The target is a NUDIX hydrolase from Leuconostoc: MNKIKMEQKNISYKSLIYQNQTILSSATVIILDDSKVLVGWNTWREQWELPSGHIEPGEKPIDAALRETSEEVHLNLNHIAYLDSFSVQRSTNEREHLRVVYVSHVNSSVSKEFIYNASEDENNKTQWIPLIQILNMANIDYSDWYILKALYKQLRV

The starting antibody Fv, numbered sequentially along each chain, is: VH: EVQLVESGGGVVQPGRSLRLSCAASEFTFSDFDMHWVRQAPGKGLEWVALIGAYNDNKYYADSVKGRFTISRDNSKNTLYLQMNSLRAEDTAVYYCARIVRFPDEDDDYGDVWGQGTTVTVSS VL: EIVMTQSPAFMSATPGDKVNISCKASQDVYSFLNWYQQKPGEAAIFIIQEADTLQPGISPRFSGSGYGTDFTLTINNIESEDAAYYFCLQNYAVPYTFGGGTKVEIK

Computed backbone of the complex, before any changes:
């Protein structure tokens, strides 16, 4: 039976880039308005997900994060901060992959512009949902849940 | 304190219908997935249905699919279970529940179950 | 659907005993495993969240452990008031599923 194994790395961005360049797989931005996070419902996978995208060869993780945000939620964020990276291993026979995670704090005027409109991709719907409620919703991607739980614990310190 | 109060149970004949209600108080009802759970006399617990908070998705146990419909009215803080084509094996105490994975660090946040309402299906 | 198997189905214990109740999942549920206590004629009481997190107001004699597919509820220094049914629930994937329950009696 395959198990997804997750680990928060607790390493600086500098250490991450220096030591782990070849195993970086994706970049994710958690877009936060106070206590609410922007998440999407994926109709094919039938689950809630964070915006995330593959890091292309030669692309810096921050540039992948900004590109994916522009592509998936159609917004250009001015400031994002590195949170941490998280290892994901889908089975003992597969390589560990790293998800690089950033946080962007937006104000209420920007978050009001994120009001869901019918998008060209009707398979994905986005909503602003309180972080604590996301952690308790059915059908959230486990990898994203793990990351969001880590964020929640950090914000309450 | 968070409270869930079920109503609408009773004795009915096979093939008939009942509608259960669950009144919620002391939490933001619209923010939570809500559940029905049942327990047949002398038996274990069975999860029955779930309605999602933010996309209104509905999920059912195989034993009730096509016969039961879960719904909610957030303006009234009320959860419903419409039970059609009732069978003898649907006889149970029906519990309304809020089921969580990660409690808020506030003491009032966690799983909450109602006291239940009894449905008896017999000829 | 994910099948949850509890064992034993029934046990009898003496006050002061240490009791272990097993819950095994047919698939990986990670840490998404809750425990409930249900006394006769009453609604279930939430006792353990996320495999090992004791709920406020629940005696520290209760503890939970496990990850993935194998989970244990432990009752240390069992007391007569602990006589009840104990159920596990996986809340990782819909349909959510309960274990068959363990009836604990105190002599």
């Amino acid at each position: 039976m395959n198990k997804i194994k997750m680990e928060q790395k607790n390493i600086s961005y500098k250490s991450l880039i220096y030591q782990n360049q070849t195993i970086l797989s994706s970049a994710t931005v958690i877009i936060l308005d106070d206590s609410k996070v922007l998440v999407g419902w994926n109709t094919w996978r039938e689950q809630w997900e964070l915006p995330s995208g593959h890091i292309e060869p030669g692309e810096k993780p921050i540039d992948a994060a900004l590109r994916e945000t522009s592509e998936e939620v159609h917004l250009n964020l001015n400031h994002i901060a590195y949170l941490d990276s998280f290892s994901v291993q889908r089975s003992t026979n597969e390589r560990e992959h790293l998800r690089v995670v950033y946080v962007s704090h937006v104000n209420s005027s920007v978050s009001k512009e994120f009001i869901y409109n019918a998008s060209e991709d009707e398979n994905n719907k986005t909503q602003w949902i309180p972080l604590i409620q996301i952690l308790n919703m059915a059908n959230i991607d486990y990898s994203d849940w793990y990351i969001l739980k880590a964020l929640y614990k950090q914000l309450r310190v | 304190e968070v409270q869930l109060v079920e109503s609408g149970g009773g004795v009915v004949q096979p093939g008939r219908s009942l509608r259960l209600s669950c009144a919620a108080s002391e939490f933001t009802f619209s923010d939570f997935d809500m559940h029905w759970v049942r327990q047949a006399p002398g038996k274990g617990l069975e999860w029955v249905a779930l309605i999602g908070a933010y996309n209104d998705n509905k999920y059912y146990a195989d034993s009730v699919k096509g016969r039961f419909t879960i719904s909610r009215d957030n303006s009234k803080n009320t959860l419903y279970l419409q039970m059609n084509s009732l069978r003898a094996e649907d006889t149970a105490v029906y519990y309304c529940a809020r089921i969580v994975r990660f409690p808020d660090e506030d003491d009032d946040y966690g799983d909450v179950w109602g006291q239940g309402t009894t449905v008896t299906v017999s000829s | 659907e994910i099948v949850m198997t509890q064992s034993p189905a029934f046990m009898s214990a003496t006050p002061g005993d240490k009791v272990n109740i097993s819950c095994k999942a047919s698939q990986d549920v990670y840490s998404f495993l809750n425990w409930y206590q249900q006394k006769p004629g009453e609604a279930a009481i939430f006792i353990i969240q996320e495999a090992d997190t004791l709920q406020p107001g629940i005696s520290p004699r209760f503890s939970g452990s496990g990850y993935g597919t194998d989970f244990t509820l432990t009752i240390n220094n069992i007391e007569s008031e602990d006589a009840a049914y104990y159920f596990c629930l996986q809340n990782y994937a819909v349909p959510y599923t309960f274990g068959g329950g363990t009836k604990v009696e105190i002599k």

Every structure and every effect on binding here comes from computation, not experiment.

Problem: Heavy-chain R101K would impair recognition of the target. True?

Solution: Not true; predicted recognition stays steady. Arginine and lysine both hydrogen-bond to the backbone of target Met137, and through their own backbone to target Asn136. One long, positive side chain apparently stands in for the other. The starting design remains the incumbent.

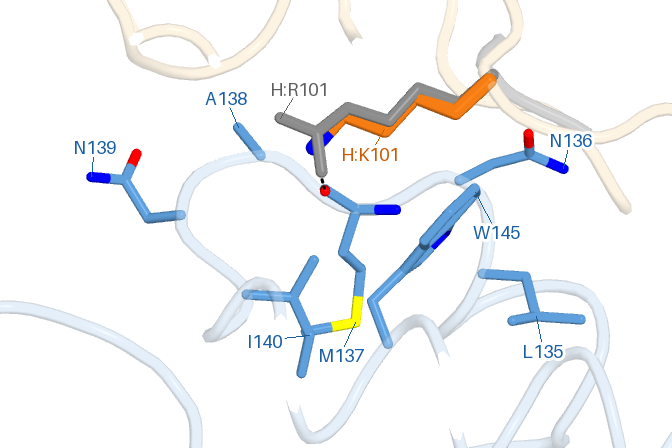
Heavy-chain R101K near target Asn136 and Met137, with the old side chain gray, the new one orange and target residues blue. Dashes in these pictures mark polar contacts in a single prediction; the text counts only contacts that most of the models share.

Problem: What does light-chain S31D do to binding?

Solution: It weakens predicted binding. Serine only grazes target Trp145, and aspartate only grazes target Tyr142, while some heavy-chain packing disappears. The short carboxylate may bring a charge to the interface without reaching a partner.

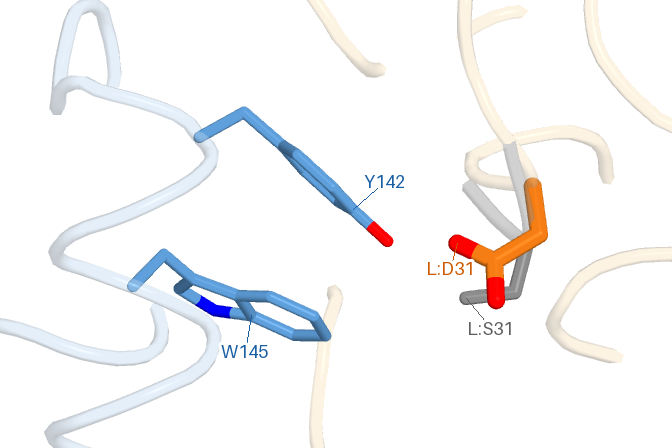
Light-chain S31D beside target Tyr142 and Trp145.

Problem: How would you rate heavy-chain Y54D?

Solution: Harmful, by prediction. This CDR-H2 tyrosine lies against target Trp48, Ile129 and Met137, its backbone hydrogen-bonding to target Gln127. Aspartate gives all that up and merely brushes target Gln133. A small, charged group seems ill suited to this hydrophobic patch.

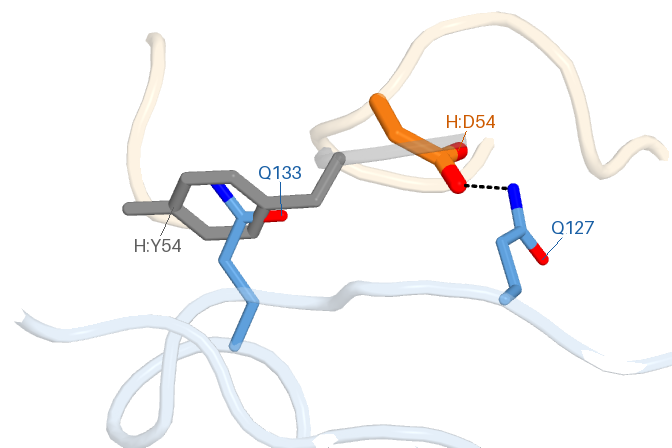
Heavy-chain Y54D near target Gln127 and Gln133, with the old binder laid onto the new pose.

Problem: Light-chain S31E would impair recognition. True?

Solution: Not true; recognition is predicted to improve, and this design becomes the incumbent. Where serine hardly made contact, glutamate hydrogen-bonds to target Tyr142 and packs against both it and Trp145. Its extra methylene probably supplies the reach that aspartate lacks. The gain comes although heavy-chain Glu105 loses its salt bridge to target Arg156.

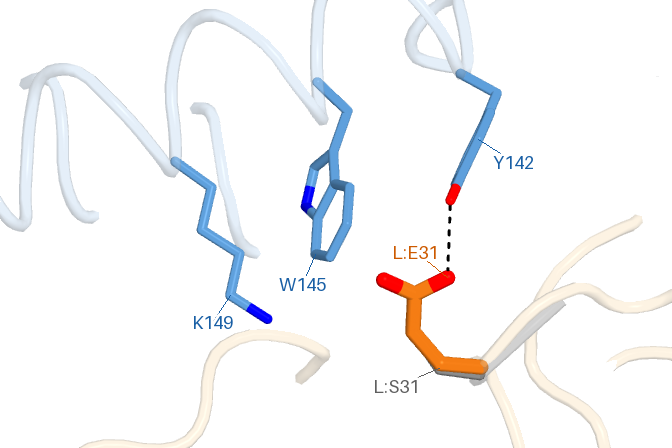
Light-chain S31E with target Tyr142, Trp145 and Lys149.

Problem: What does light-chain E31Y do to binding?

Solution: It greatly weakens predicted binding. The glutamate that engages target Tyr142 and Trp145 is gone, and the new complex is too uncertain for its contacts to be read. The ring may be too bulky here, but that is conjecture.

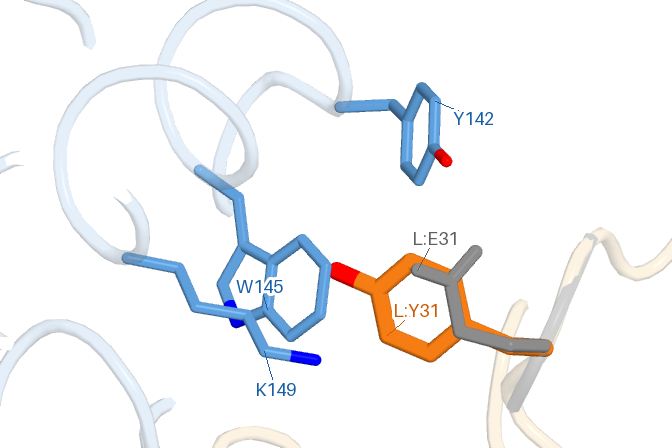
Light-chain E31Y laid onto the earlier design's pose, near target Tyr142, Trp145 and Lys149.

Problem: How does heavy-chain Y54L rate?

Solution: Very harmful, by prediction. Leucine keeps the packing against target Ile129 but loses Trp48, Met137 and the hydrogen bond to Gln127. Hydrophobicity alone appears insufficient; spanning this patch may take a broad, flat ring.

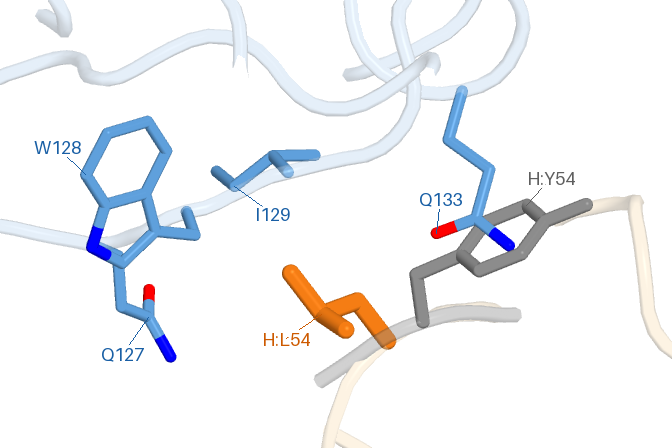
Heavy-chain Y54L near target Gln127 and Ile129, with the old binder laid onto the new pose.

Problem: Light-chain Y30V would impair recognition. True?

Solution: Not true; modelled recognition improves, and the edit joins the incumbent. Valine keeps tyrosine's contact with target Tyr142 but lets go of target Ile4. Light-chain Asp28 now hydrogen-bonds to the backbone of that isoleucine, and light-chain Thr69 meets target Lys3. A smaller side chain plausibly lets the target's N-terminal stretch settle against these neighbours.

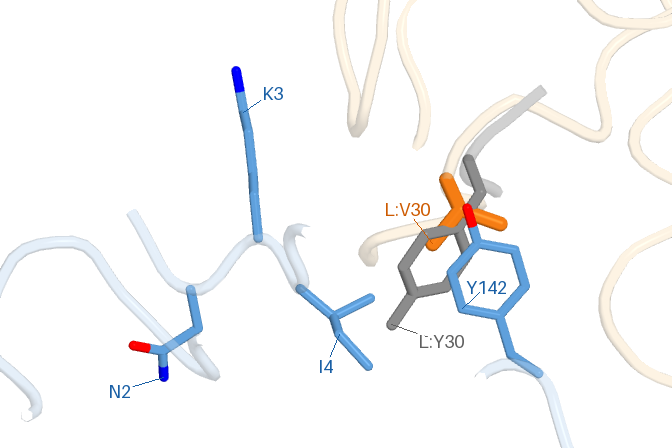
Light-chain Y30V with target Lys3, Ile4 and Tyr142.

Problem: What happens to binding with light-chain E31M?

Solution: It is predicted to weaken. Methionine still lies against target Tyr142 and Trp145, but cannot replace the incumbent glutamate's hydrogen bond to Tyr142 or its salt bridge with target Lys149. Light-chain Tyr67 also loses its bond to Tyr142. The position seems to need a carboxylate as well as length.

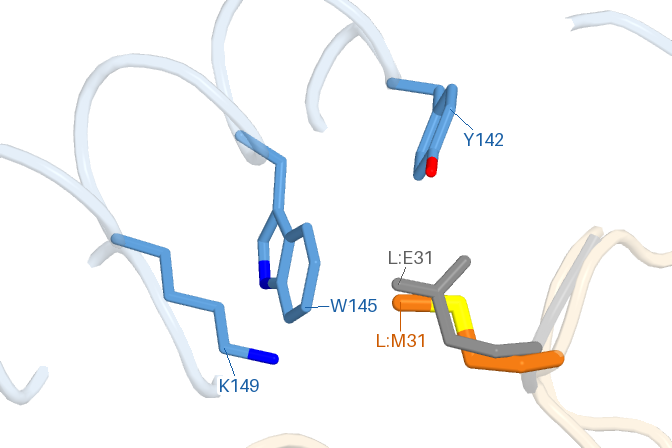
Light-chain E31M beside target Tyr142, Trp145 and Lys149.

Problem: How would you rate heavy-chain Y59R together with light-chain D28N?

Solution: Harmful, the prediction suggests. Heavy-chain position 59 trades a hydrogen bond to target Asn139 for a salt bridge with target Glu46. Light-chain Asn28 rests against target Asn2 and Lys3 but lacks aspartate's bond to the Ile4 backbone. Either edit could be responsible, and a new salt bridge evidently guarantees no gain.

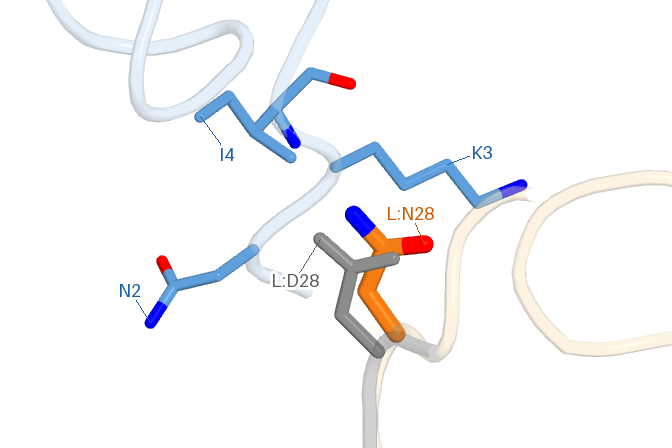
Light-chain D28N with target Asn2, Lys3 and Ile4.

Problem: Heavy-chain Y54F would impair recognition. True?

Solution: Not true; computed recognition is about level, so tyrosine stays. In the incumbent it covers target Gln127, Ile129, Gln133 and Met137, whereas phenylalanine covers Trp48, Gln127 and Ile129. Set beside aspartate and leucine, this suggests that the ring matters more than the hydroxyl.

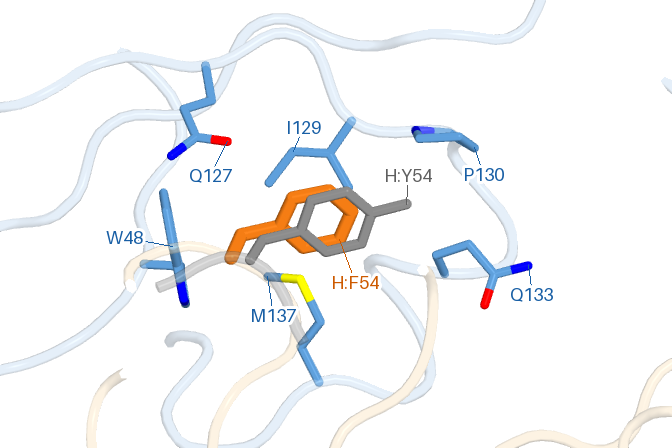
Heavy-chain Y54F among target Trp48, Gln127, Ile129 and Met137.

Problem: What do heavy-chain D31G and R101K together do to binding?

Solution: They strengthen predicted binding, and both enter the incumbent. Glycine gives up aspartate's packing against target Gln133. Lysine keeps the backbone bond to target Asn136, bonds to the backbone of Ala138 instead of Met137, and lies along Ala138, Ile140 and Trp145. Heavy-chain Phe32, Asp33 and Leu50 gain packing too. Since R101K alone was neutral earlier, glycine may permit a closer fit, but D31G is untested alone, so credit belongs to the pair.

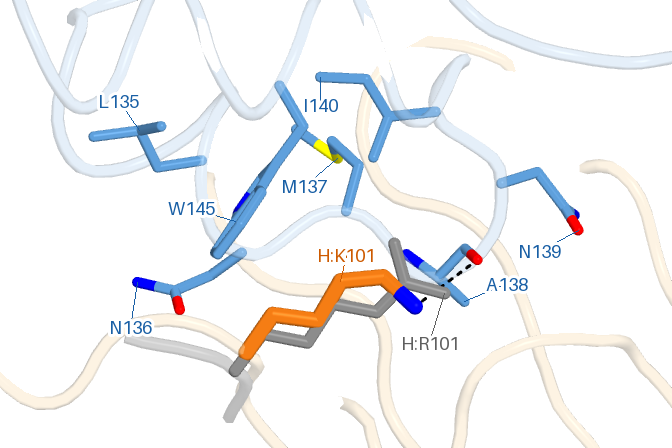
Heavy-chain R101K with target Asn136, Ala138, Ile140 and Trp145.

Problem: How do heavy-chain G31L and F32Q rate as a pair?

Solution: Harmful, by prediction. Leucine gains packing against target Gln133, but glutamine loses phenylalanine's contact with target Asn136, and other heavy-chain residues lose packing against target Met137 and Ala138. Added bulk, the missing ring or both may loosen the fit.

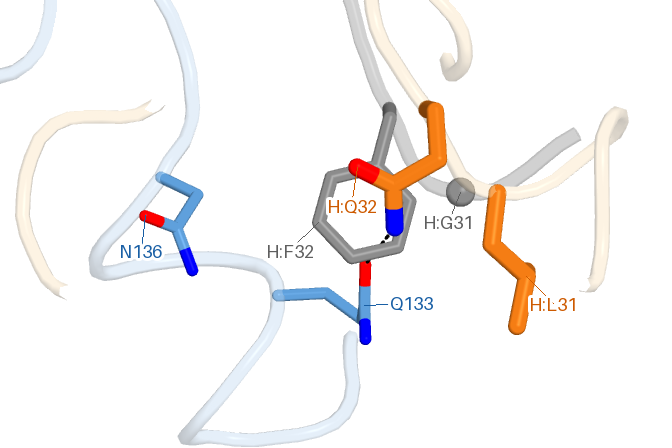
Heavy-chain G31L and F32Q near target Gln133 and Asn136.

Problem: Heavy-chain G52A would impair recognition. True?

Solution: Not true; predicted recognition holds, and the incumbent stands. Neither residue touches the target consistently. Nearby, heavy-chain Tyr59 regains its bond to target Asn139 while some CDR-H2 packing is lost, changes that may cancel.

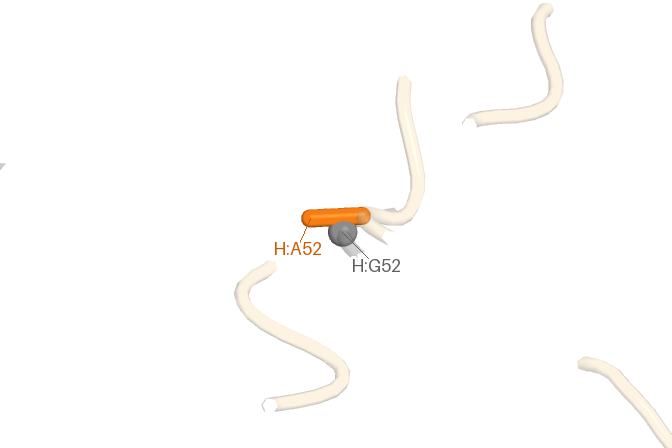
Heavy-chain G52A, with no target residue close enough to draw.

Problem: What do light-chain T53I and N91L do to binding?

Solution: Nothing notable; modelled binding holds steady, and neither edit is kept. Both positions lack lasting contact with the target before and after, which probably explains why hydrophobic replacements achieve little, despite some shuffling of contacts elsewhere.

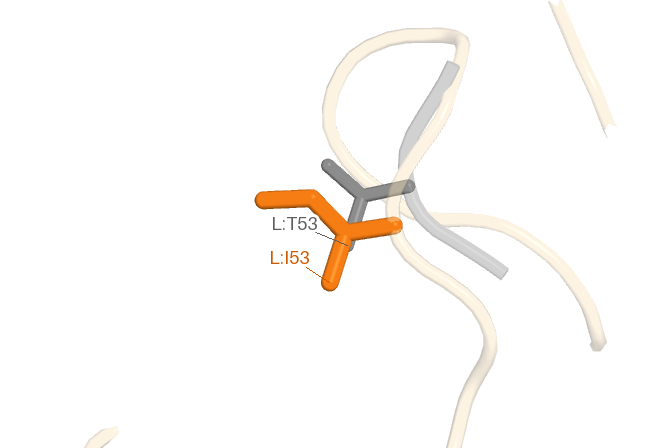
Light-chain T53I, with no target residue near enough to show.

Problem: How would you rate heavy-chain D33Q with D104K?

Solution: Harmful, as computed. Glutamine preserves aspartate's contacts with target Met137 and the Ala138 backbone, although neighbouring packing thins. Lysine loses the hydrogen bond to target Tyr152 and finds no steady partner. That loss is a plausible cause, but the two edits cannot be separated.

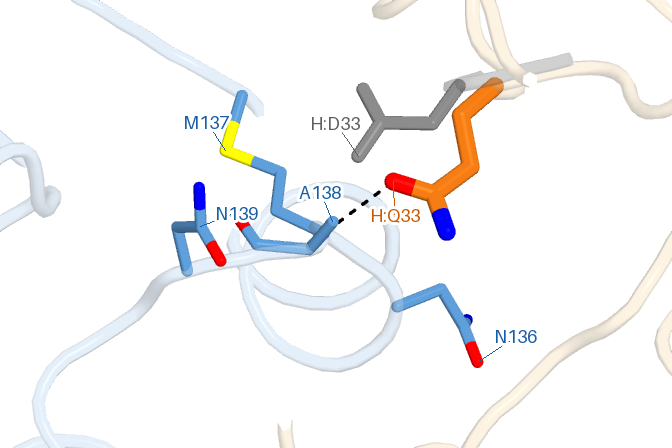
Heavy-chain D33Q beside target Met137, Ala138 and Asn139.

Problem: Heavy-chain G31T with Y54L would impair recognition. True?

Solution: True; predicted recognition suffers. Threonine packs against target Gln133, while leucine retains target Ile129 and Met137 but loses Trp48 and the hydrogen bonds to Gln127 and Gln133. This agrees with the earlier Y54L result, though replacing glycine may contribute too.

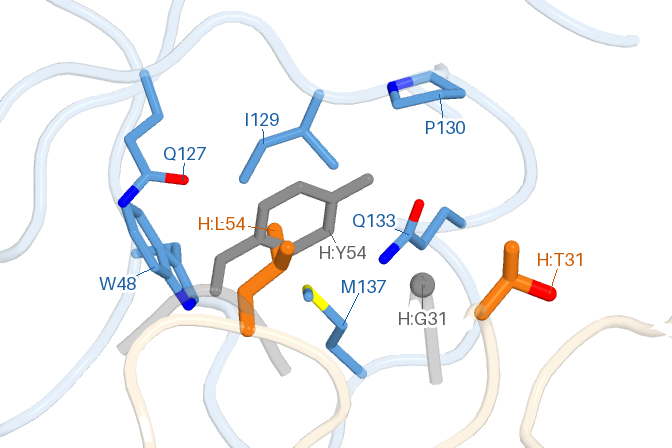
Heavy-chain Y54L and G31T among target Trp48, Gln127, Ile129 and Gln133.

The best design carries light-chain S31E and Y30V with heavy-chain D31G and R101K. Its interface is confidently modelled, and it is predicted to bind far better than the start: VH: EVQLVESGGGVVQPGRSLRLSCAASEFTFSGFDMHWVRQAPGKGLEWVALIGAYNDNKYYADSVKGRFTISRDNSKNTLYLQMNSLRAEDTAVYYCARIVKFPDEDDDYGDVWGQGTTVTVSS VL: EIVMTQSPAFMSATPGDKVNISCKASQDVVEFLNWYQQKPGEAAIFIIQEADTLQPGISPRFSGSGYGTDFTLTINNIESEDAAYYFCLQNYAVPYTFGGGTKVEIK

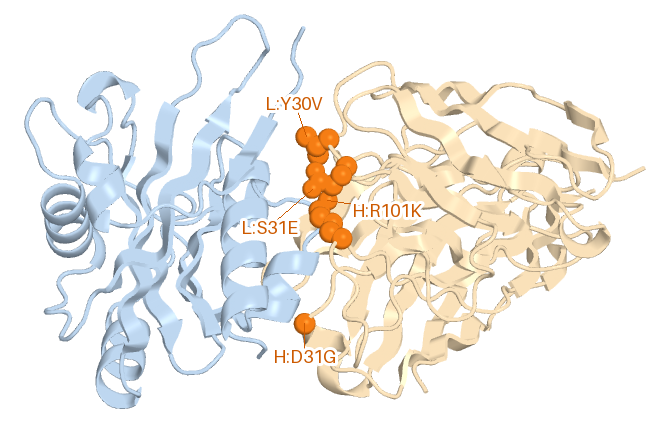
The final complex, with the target pale blue, the binder pale orange and side chains that differ from the start as orange spheres.

What, then, does this target want? At light-chain position 31, the predictions favor glutamate, long enough to lie against target Tyr142 and Trp145 and able to bond with Tyr142 and Lys149. At heavy-chain position 54, they favor an aromatic ring, tyrosine or phenylalanine, over the patch around target Ile129. They prefer compact valine to tyrosine at light-chain position 30, and they favor heavy-chain Gly31 paired with Lys101, facing the target stretch from Gln133 to Ile140.

Heavy-chain Phe102 packs among target Ile132, Leu135, Lys149, Tyr152 and Lys153 in both the starting and final models, though no edit tests it. Heavy-chain Phe32 and Asp104 and light-chain Asp28 also look worth keeping, on the weaker evidence of paired edits.

The predictions argue against aspartate, methionine or tyrosine at light-chain position 31, against aspartate or leucine at heavy-chain position 54 and, more tentatively, against bulk at heavy-chain position 31. They show no gain from the edits at positions that make no steady contact with the target.